# Fitting a nanobody to a KTSC domain protein

The site on this KTSC domain-containing protein from *Polaribacter atrinae* mixes aromatic and aliphatic side chains with charges of both signs. A binder had to cover the greasy surface without stranding the polar groups beside it. All structures and binding effects described here were computed, not measured.

Target: MKKKYLLIVILFLSFNTFSQKTKCEDLIKYAKEESFYNEEISSYELSESSWLKKVKAYHFRNNSTLIIAEIKLKNSYETKKYVFCGVSFDTWVIFKTSVNQHNTTYGERFHKYIFNNKCDCN

Starting nanobody: QVQLVESGGGLVQAGGSLRLSCAASRSDVNVLLIGWYRQAPGKQRELVADIARNGKIKYADSVKGRFTIARDNAKNTAYLQMNSLKPEDTAVYYCNAHLISLSGQQLWGQGTQVTVSS

This is the structural model for those sequences.
């Protein structure tokens, strides 16, 4: 188990642009086991969003964050789960805390800080 | 404007014990993760132990069973009890913390020398 996750981390960090794709489920399993802290944006806080339905973050000691979001598909009742990589802890805090101090929505900040950082996984 | 205030350390005989402490200089910040790294001369800094706000703990394999980390969330303080010390535990021990403030922060203490003589 430990060696498998070390290989996944090495492949993710070293070869993401050129290597075989990792399964998104393996990244999620790694995050659940190896993160030091996780948190979720409450359903109450997201209840006003038409498209952003669930956001959960896993924080790692190297100052990185893996984010899982459920996003409503355009013209559909269904949501799809997406995994986001390459987001620093600092960026996550800016995303999360600005909702209480500014005239921006969670959806606007998600699009600005997180949306373009989808993990390269299946 | 937040600092980590370290105390403890010093010289001890092999088999002895020391207790390190590390406190955030402000009590009104959220400390998500706090712990120690150590660095011996000519070696890379390595994790010794840390403890998350939710109580999740990680130890380096080399210290398991000998070192115990705990935290007092009311004081934003962590403690590292180091028992059964060995000469190979000799290093500078650096407190490290991950905070939530207006922006995410990672802070380092200035380091505390621990010397274990045989």

Numbering is sequential along each chain and follows no antibody scheme. Mutated residues are always the nanobody's. Each mutant was made from, and compared with, the working design, meaning the best so far.

## 1. Lys58Arg and Leu99Ser

Lys58 in CDR2 lay against target Arg61 despite their like charges, and Leu99 in CDR3 grazed target Phe89. The mutant ranked far worse, with no reliable binding pose. A bulkier cation or the loss of a hydrophobic side chain could have been responsible.

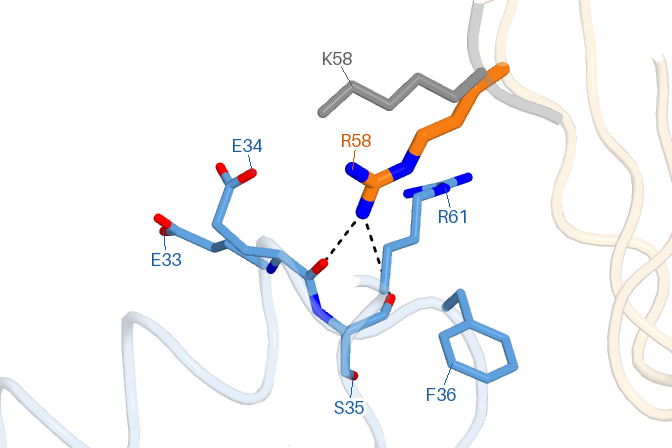
Lys58Arg near target Phe36 and Arg61, with the old side chain gray, the new one orange and target residues blue. Only one of the repeated predictions is pictured each time, with dashes for its possible hydrogen bonds; the discussion ignores those that don't recur across predictions.

## 2. Gly104Tyr

Gly104 in CDR3 brushed target Phe89, Asp90 and Val93. The ranking was essentially unchanged, and glycine stayed. Tyrosine rested against Phe89 and hydrogen-bonded to target Asn63, so the contacts do not explain the lack of gain.

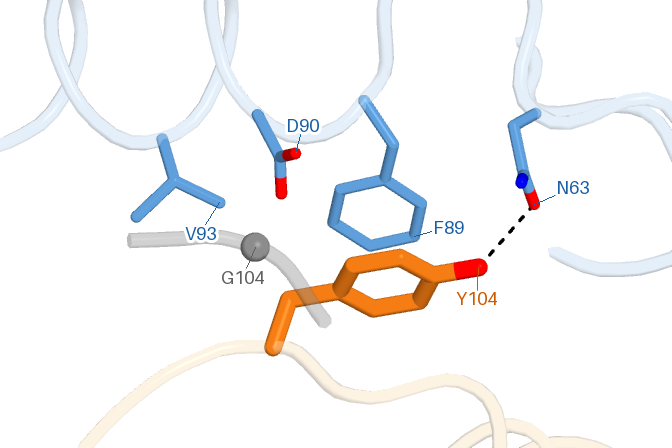
Gly104Tyr with target Asn63, Phe89, Asp90 and Val93.

## 3. His98Tyr

His98 in CDR3 sat against target Phe36 and Arg61. This mutant ranked better and became the working design. Tyrosine kept those contacts, reached target Asn63 and Phe89, and hydrogen-bonded to the backbone of Arg61 and Asn63. Its longer, hydroxyl-tipped side chain probably suited a spot offering both aromatic surface and polar backbone.

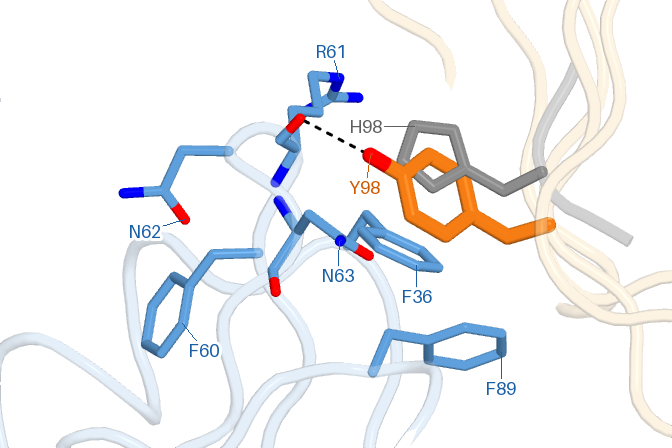
His98Tyr with target Phe36, Arg61, Asn63 and Phe89.

## 4. Leu99Ile and Gln105Thr

Both CDR3 residues made only glancing contact, Leu99 with target Phe89 and Val93, Gln105 with Phe89 and Asp90. The pair ranked better and was carried forward. Ile99 remained peripheral, whereas Thr105 nestled against Phe89, Asp90 and Val93 and hydrogen-bonded to Asp90. Nanobody Asn54 also met target Tyr37. Threonine's methyl and hydroxyl plausibly matched this mixed patch, though neither mutation was tested alone.

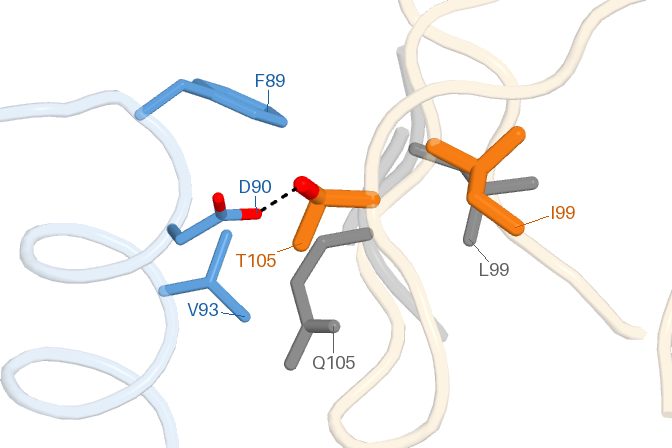
Gln105Thr and Leu99Ile with target Phe89, Asp90 and Val93.

## 5. Leu33Asn and Arg53Glu

Leu33 in CDR1 leaned on target Phe36, while Arg53 in CDR2 lay against target Tyr37 and hydrogen-bonded to it. Together the mutations ranked far worse. Both replacements kept those contacts, and nanobody Leu47 reached target Arg61, leaving the drop unexplained by contacts alone. A polar amide against Phe36, or the charge reversal, may have been costly.

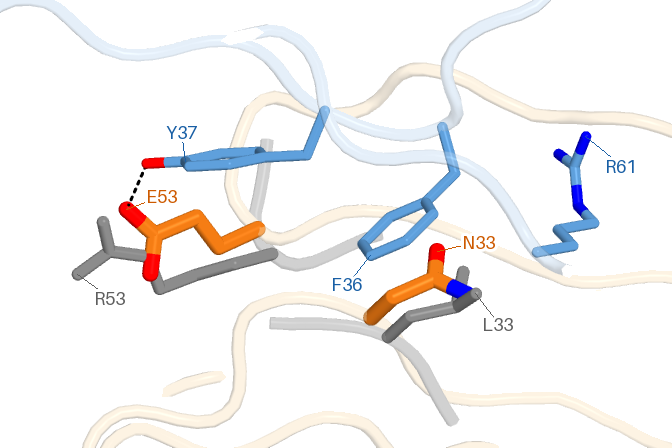
Arg53Glu and Leu33Asn with target Phe36, Tyr37 and Arg61.

## 6. Asp50Asn and Leu102Asp

Asp50 in CDR2 formed a salt bridge with target Arg61, and Leu102 in CDR3 rested on target Ile94. The result ranked far worse and could not be placed with confidence. Neutralizing the acid and putting a charge beside a hydrophobic residue were both plausible causes.

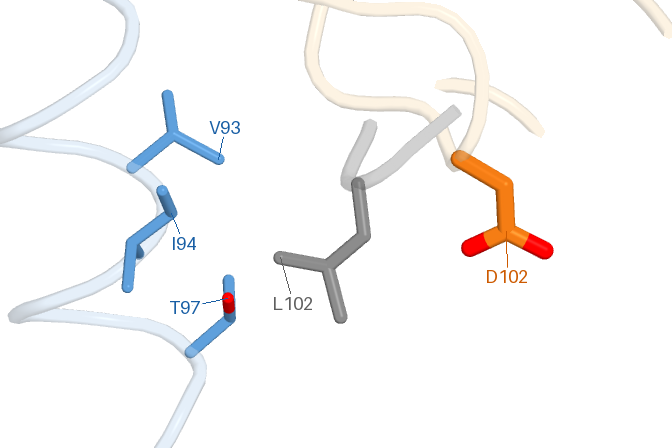
Leu102Asp, laid onto the earlier design's pose, with target Val93, Ile94 and Thr97.

## 7. Leu33Ile and Leu102Asp

These leucines contacted target Phe36 and Ile94, respectively. Replacing them ranked far worse and left the pose uncertain. Asp102 was again suspect, but isoleucine's branch near the backbone might also have fitted poorly.

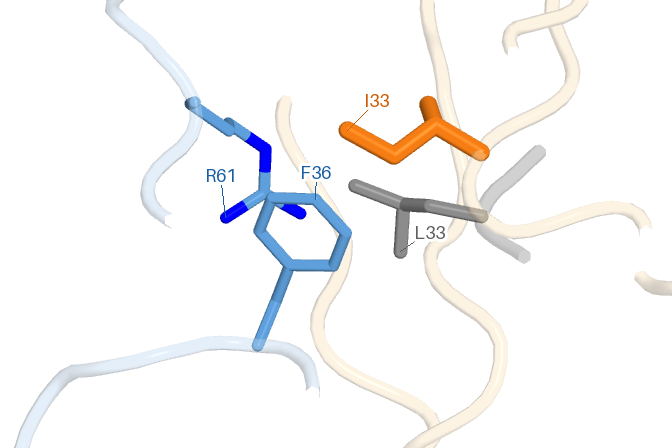
Leu33Ile with target Phe36 and Arg61.

## 8. Asp50Phe and Ser101Val

Asp50 paired with target Arg61, while Ser101 in CDR3 only skimmed target Val93. The mutant ranked far worse, without a dependable pose. Phenylalanine could not supply the salt bridge, a likely cost, although valine's share was unknown.

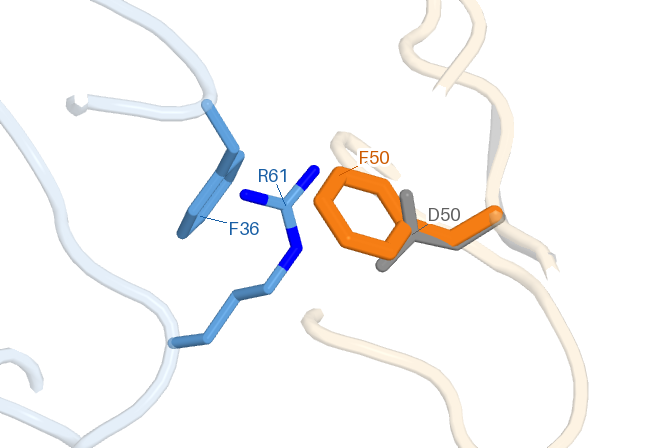
Asp50Phe, laid onto the earlier design's pose, with target Phe36 and Arg61.

## 9. Tyr98Leu and Ile99Asn

Tyr98 spanned target Phe36, Arg61, Asn63 and Phe89, and Ile99 lightly touched Phe89 and Val93. This combination ranked far worse. Leu98 retained the phenylalanines but lost Arg61, Asn63 and the backbone hydrogen bonds, while Asn99 only grazed Phe89. Hydrophobic contact alone may have been insufficient at 98, though the polar residue at 99 could also have hurt.

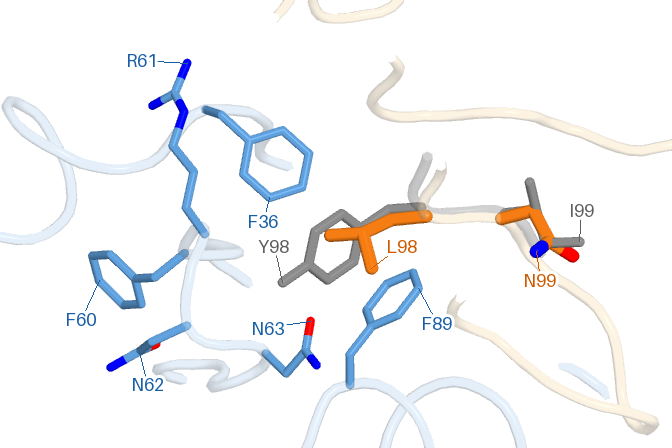
Tyr98Leu and Ile99Asn with target Phe36, Arg61, Asn63 and Phe89.

## 10. Tyr98Gly and Leu102Pro

Tyr98 hydrogen-bonded to the target backbone at Arg61 and Asn63, and Leu102 covered target Ile94. The ranking was far worse, and no trustworthy pose emerged. Glycine removed a well-connected side chain, and both substitutions might have reshaped CDR3.

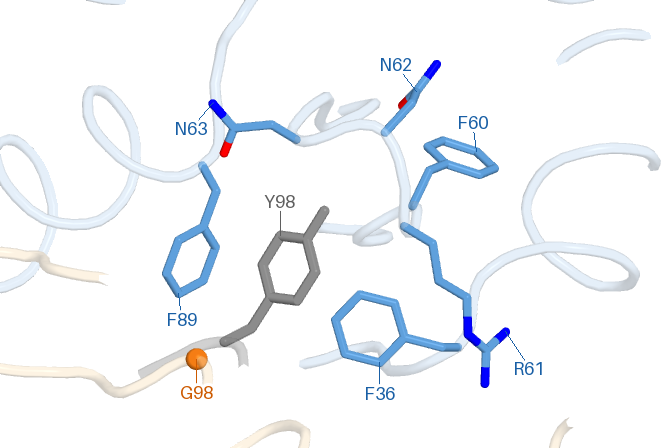
Tyr98Gly with target Phe36, Arg61, Asn63 and Phe89.

## 11. Leu32Phe and Tyr98Thr

Leu32 in CDR1 lay against target Tyr37 and Phe89, the latter also touched by Tyr98. The double mutant ranked far worse, its placement unresolved. Threonine was probably too short to reach the Arg61 backbone, and phenylalanine may have crowded the target's rings.

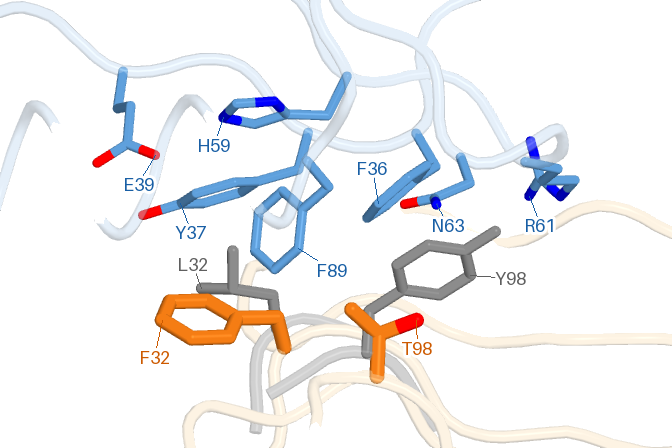
Tyr98Thr and Leu32Phe with target Phe36, Tyr37, Arg61 and Phe89.

## 12. Asp50Leu

This mutation changed only the salt-bridge partner of target Arg61. It ranked far worse. The nanobody adopted a different pose, with Leu50 just reaching target Thr22. That suggested the charge pair helped fix the binding orientation, consistent with the earlier asparagine and phenylalanine mutants.

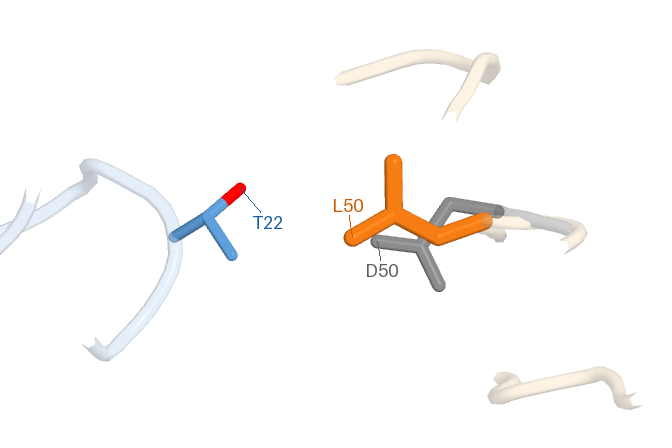
Asp50Leu near target Thr22, with the old binder laid onto the new pose.

## 13. Leu32Met and Asp50Asn

Leu32 contacted target Tyr37 and Phe89, and Asp50 countered the charge of target Arg61. The pair ranked far worse and yielded no convincing pose. Losing the acid may have been enough, so little could be concluded about methionine.

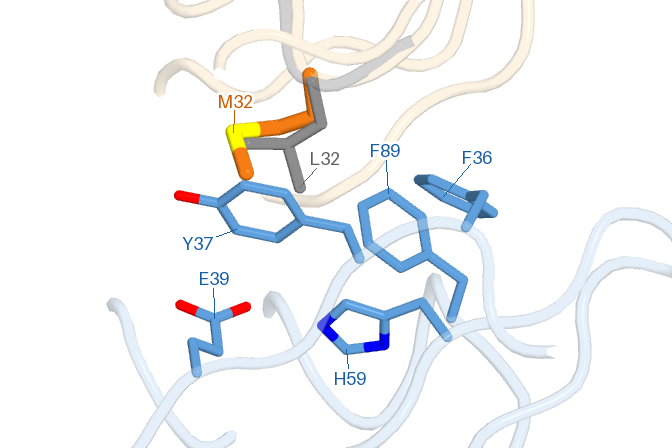
Leu32Met, laid onto the earlier design's pose, with target Phe36, Tyr37 and Phe89.

## 14. Leu33Trp

Leu33 sat against the ring of target Phe36. Tryptophan ranked far worse, with no clear binding arrangement. The indole was probably too bulky. Alongside the asparagine and isoleucine mutants, this hinted that leucine's particular shape and hydrophobicity mattered.

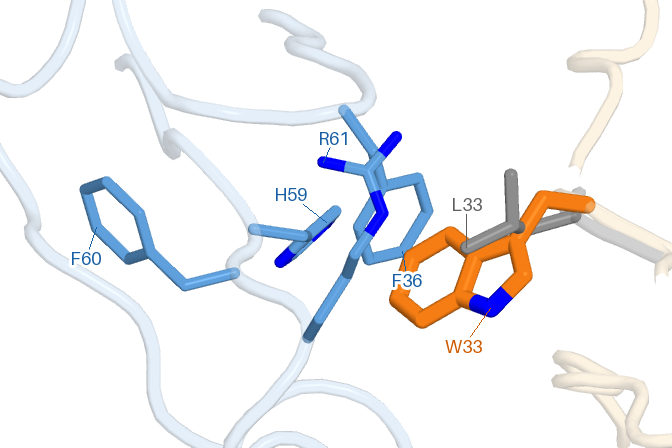
Leu33Trp, laid onto the earlier design's pose, with target Phe36, His59, Phe60 and Arg61.

## 15. Asn54Asp and Tyr98Arg

Asn54 in CDR2 touched target Tyr37, while Tyr98 reached across Phe36, Arg61, Asn63 and Phe89. The mutant ranked better and replaced the working design. Asp54 had no steady target contact. Arg98 gave up Asn63 and Phe89 but held Phe36, Arg61 and the hydrogen bond to the Arg61 backbone. Elsewhere, nanobody Leu32 gained Phe36, Arg53 stopped leaning on Tyr37, and the Thr105 backbone hydrogen-bonded to target Asp90.

A long hydrogen-bond donor therefore seemed able to replace the ring at 98, even with a like charge nearby. The gain could not be assigned to either mutation.

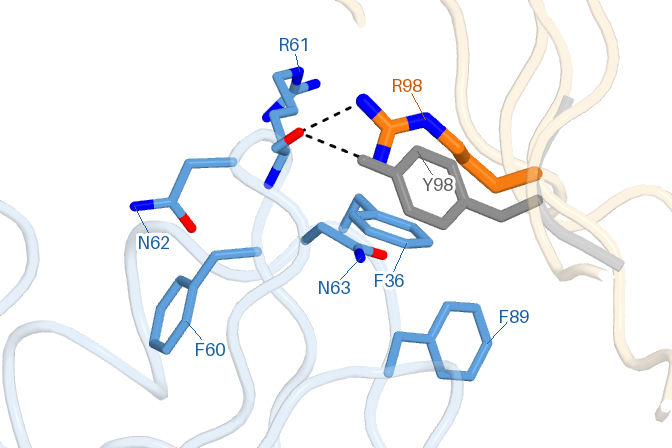
Tyr98Arg with target Phe36, Arg61, Asn63 and Phe89.

## 16. Lys58Ile

Lys58 still lay against the similarly charged target Arg61. Isoleucine ranked worse, so lysine stayed. Ile58 kept the contact without the repulsion, but nanobody Leu102 shifted from target Val93 and Ile94 to Thr97, and the Thr105 backbone lost its bond to Asp90. A local change apparently disturbed the distant CDR3 contacts.

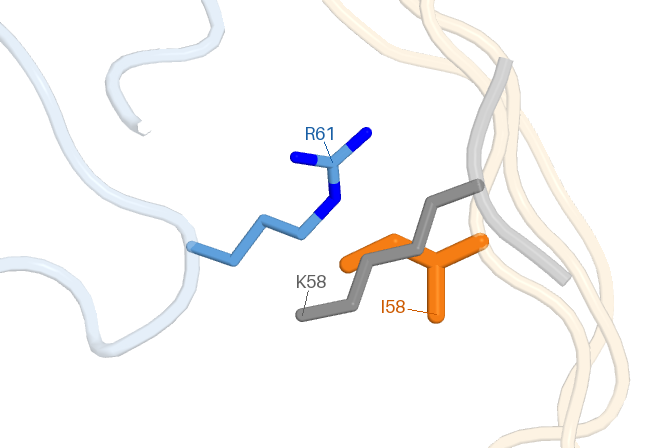
Lys58Ile with target Arg61.

## What the predictions favor

The best design was mutant 15, carrying Asn54Asp, His98Arg, Leu99Ile and Gln105Thr. It ranked far better than the start, with a confidently predicted interface.

Final nanobody: QVQLVESGGGLVQAGGSLRLSCAASRSDVNVLLIGWYRQAPGKQRELVADIARDGKIKYADSVKGRFTIARDNAKNTAYLQMNSLKPEDTAVYYCNARIISLSGTQLWGQGTQVTVSS

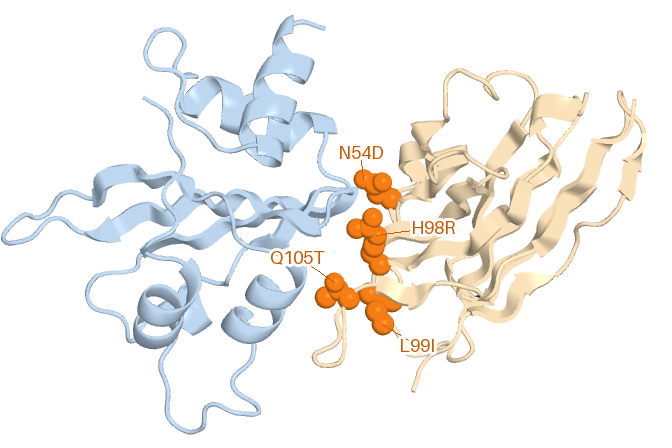
The final complex, with the target pale blue, the nanobody pale orange and side chains that differ from the start as orange spheres.

The predictions favored an acid at nanobody position 50 to pair with target Arg61, and a long donor at 98, arginine or tyrosine, that covered Phe36 and reached the Arg61 backbone. Leucines at 32 and 33 suited the target's aromatic patch of Phe36, Tyr37 and Phe89. Nanobody Ile100 and Leu102 provided hydrophobic cover around target Val93, Ile94 and Val99, while a small hydroxyl-bearing residue at 105 complemented Phe89 and Asp90.

The clearest changes to avoid were removing the acid at 50, putting a bulky ring at 33 and swapping Lys58 for isoleucine to relieve its apparent repulsion. Short or purely hydrophobic residues at 98, polar ones at 99, and aspartate or proline at 102 also looked unfavorable, though each was tested only alongside another mutation.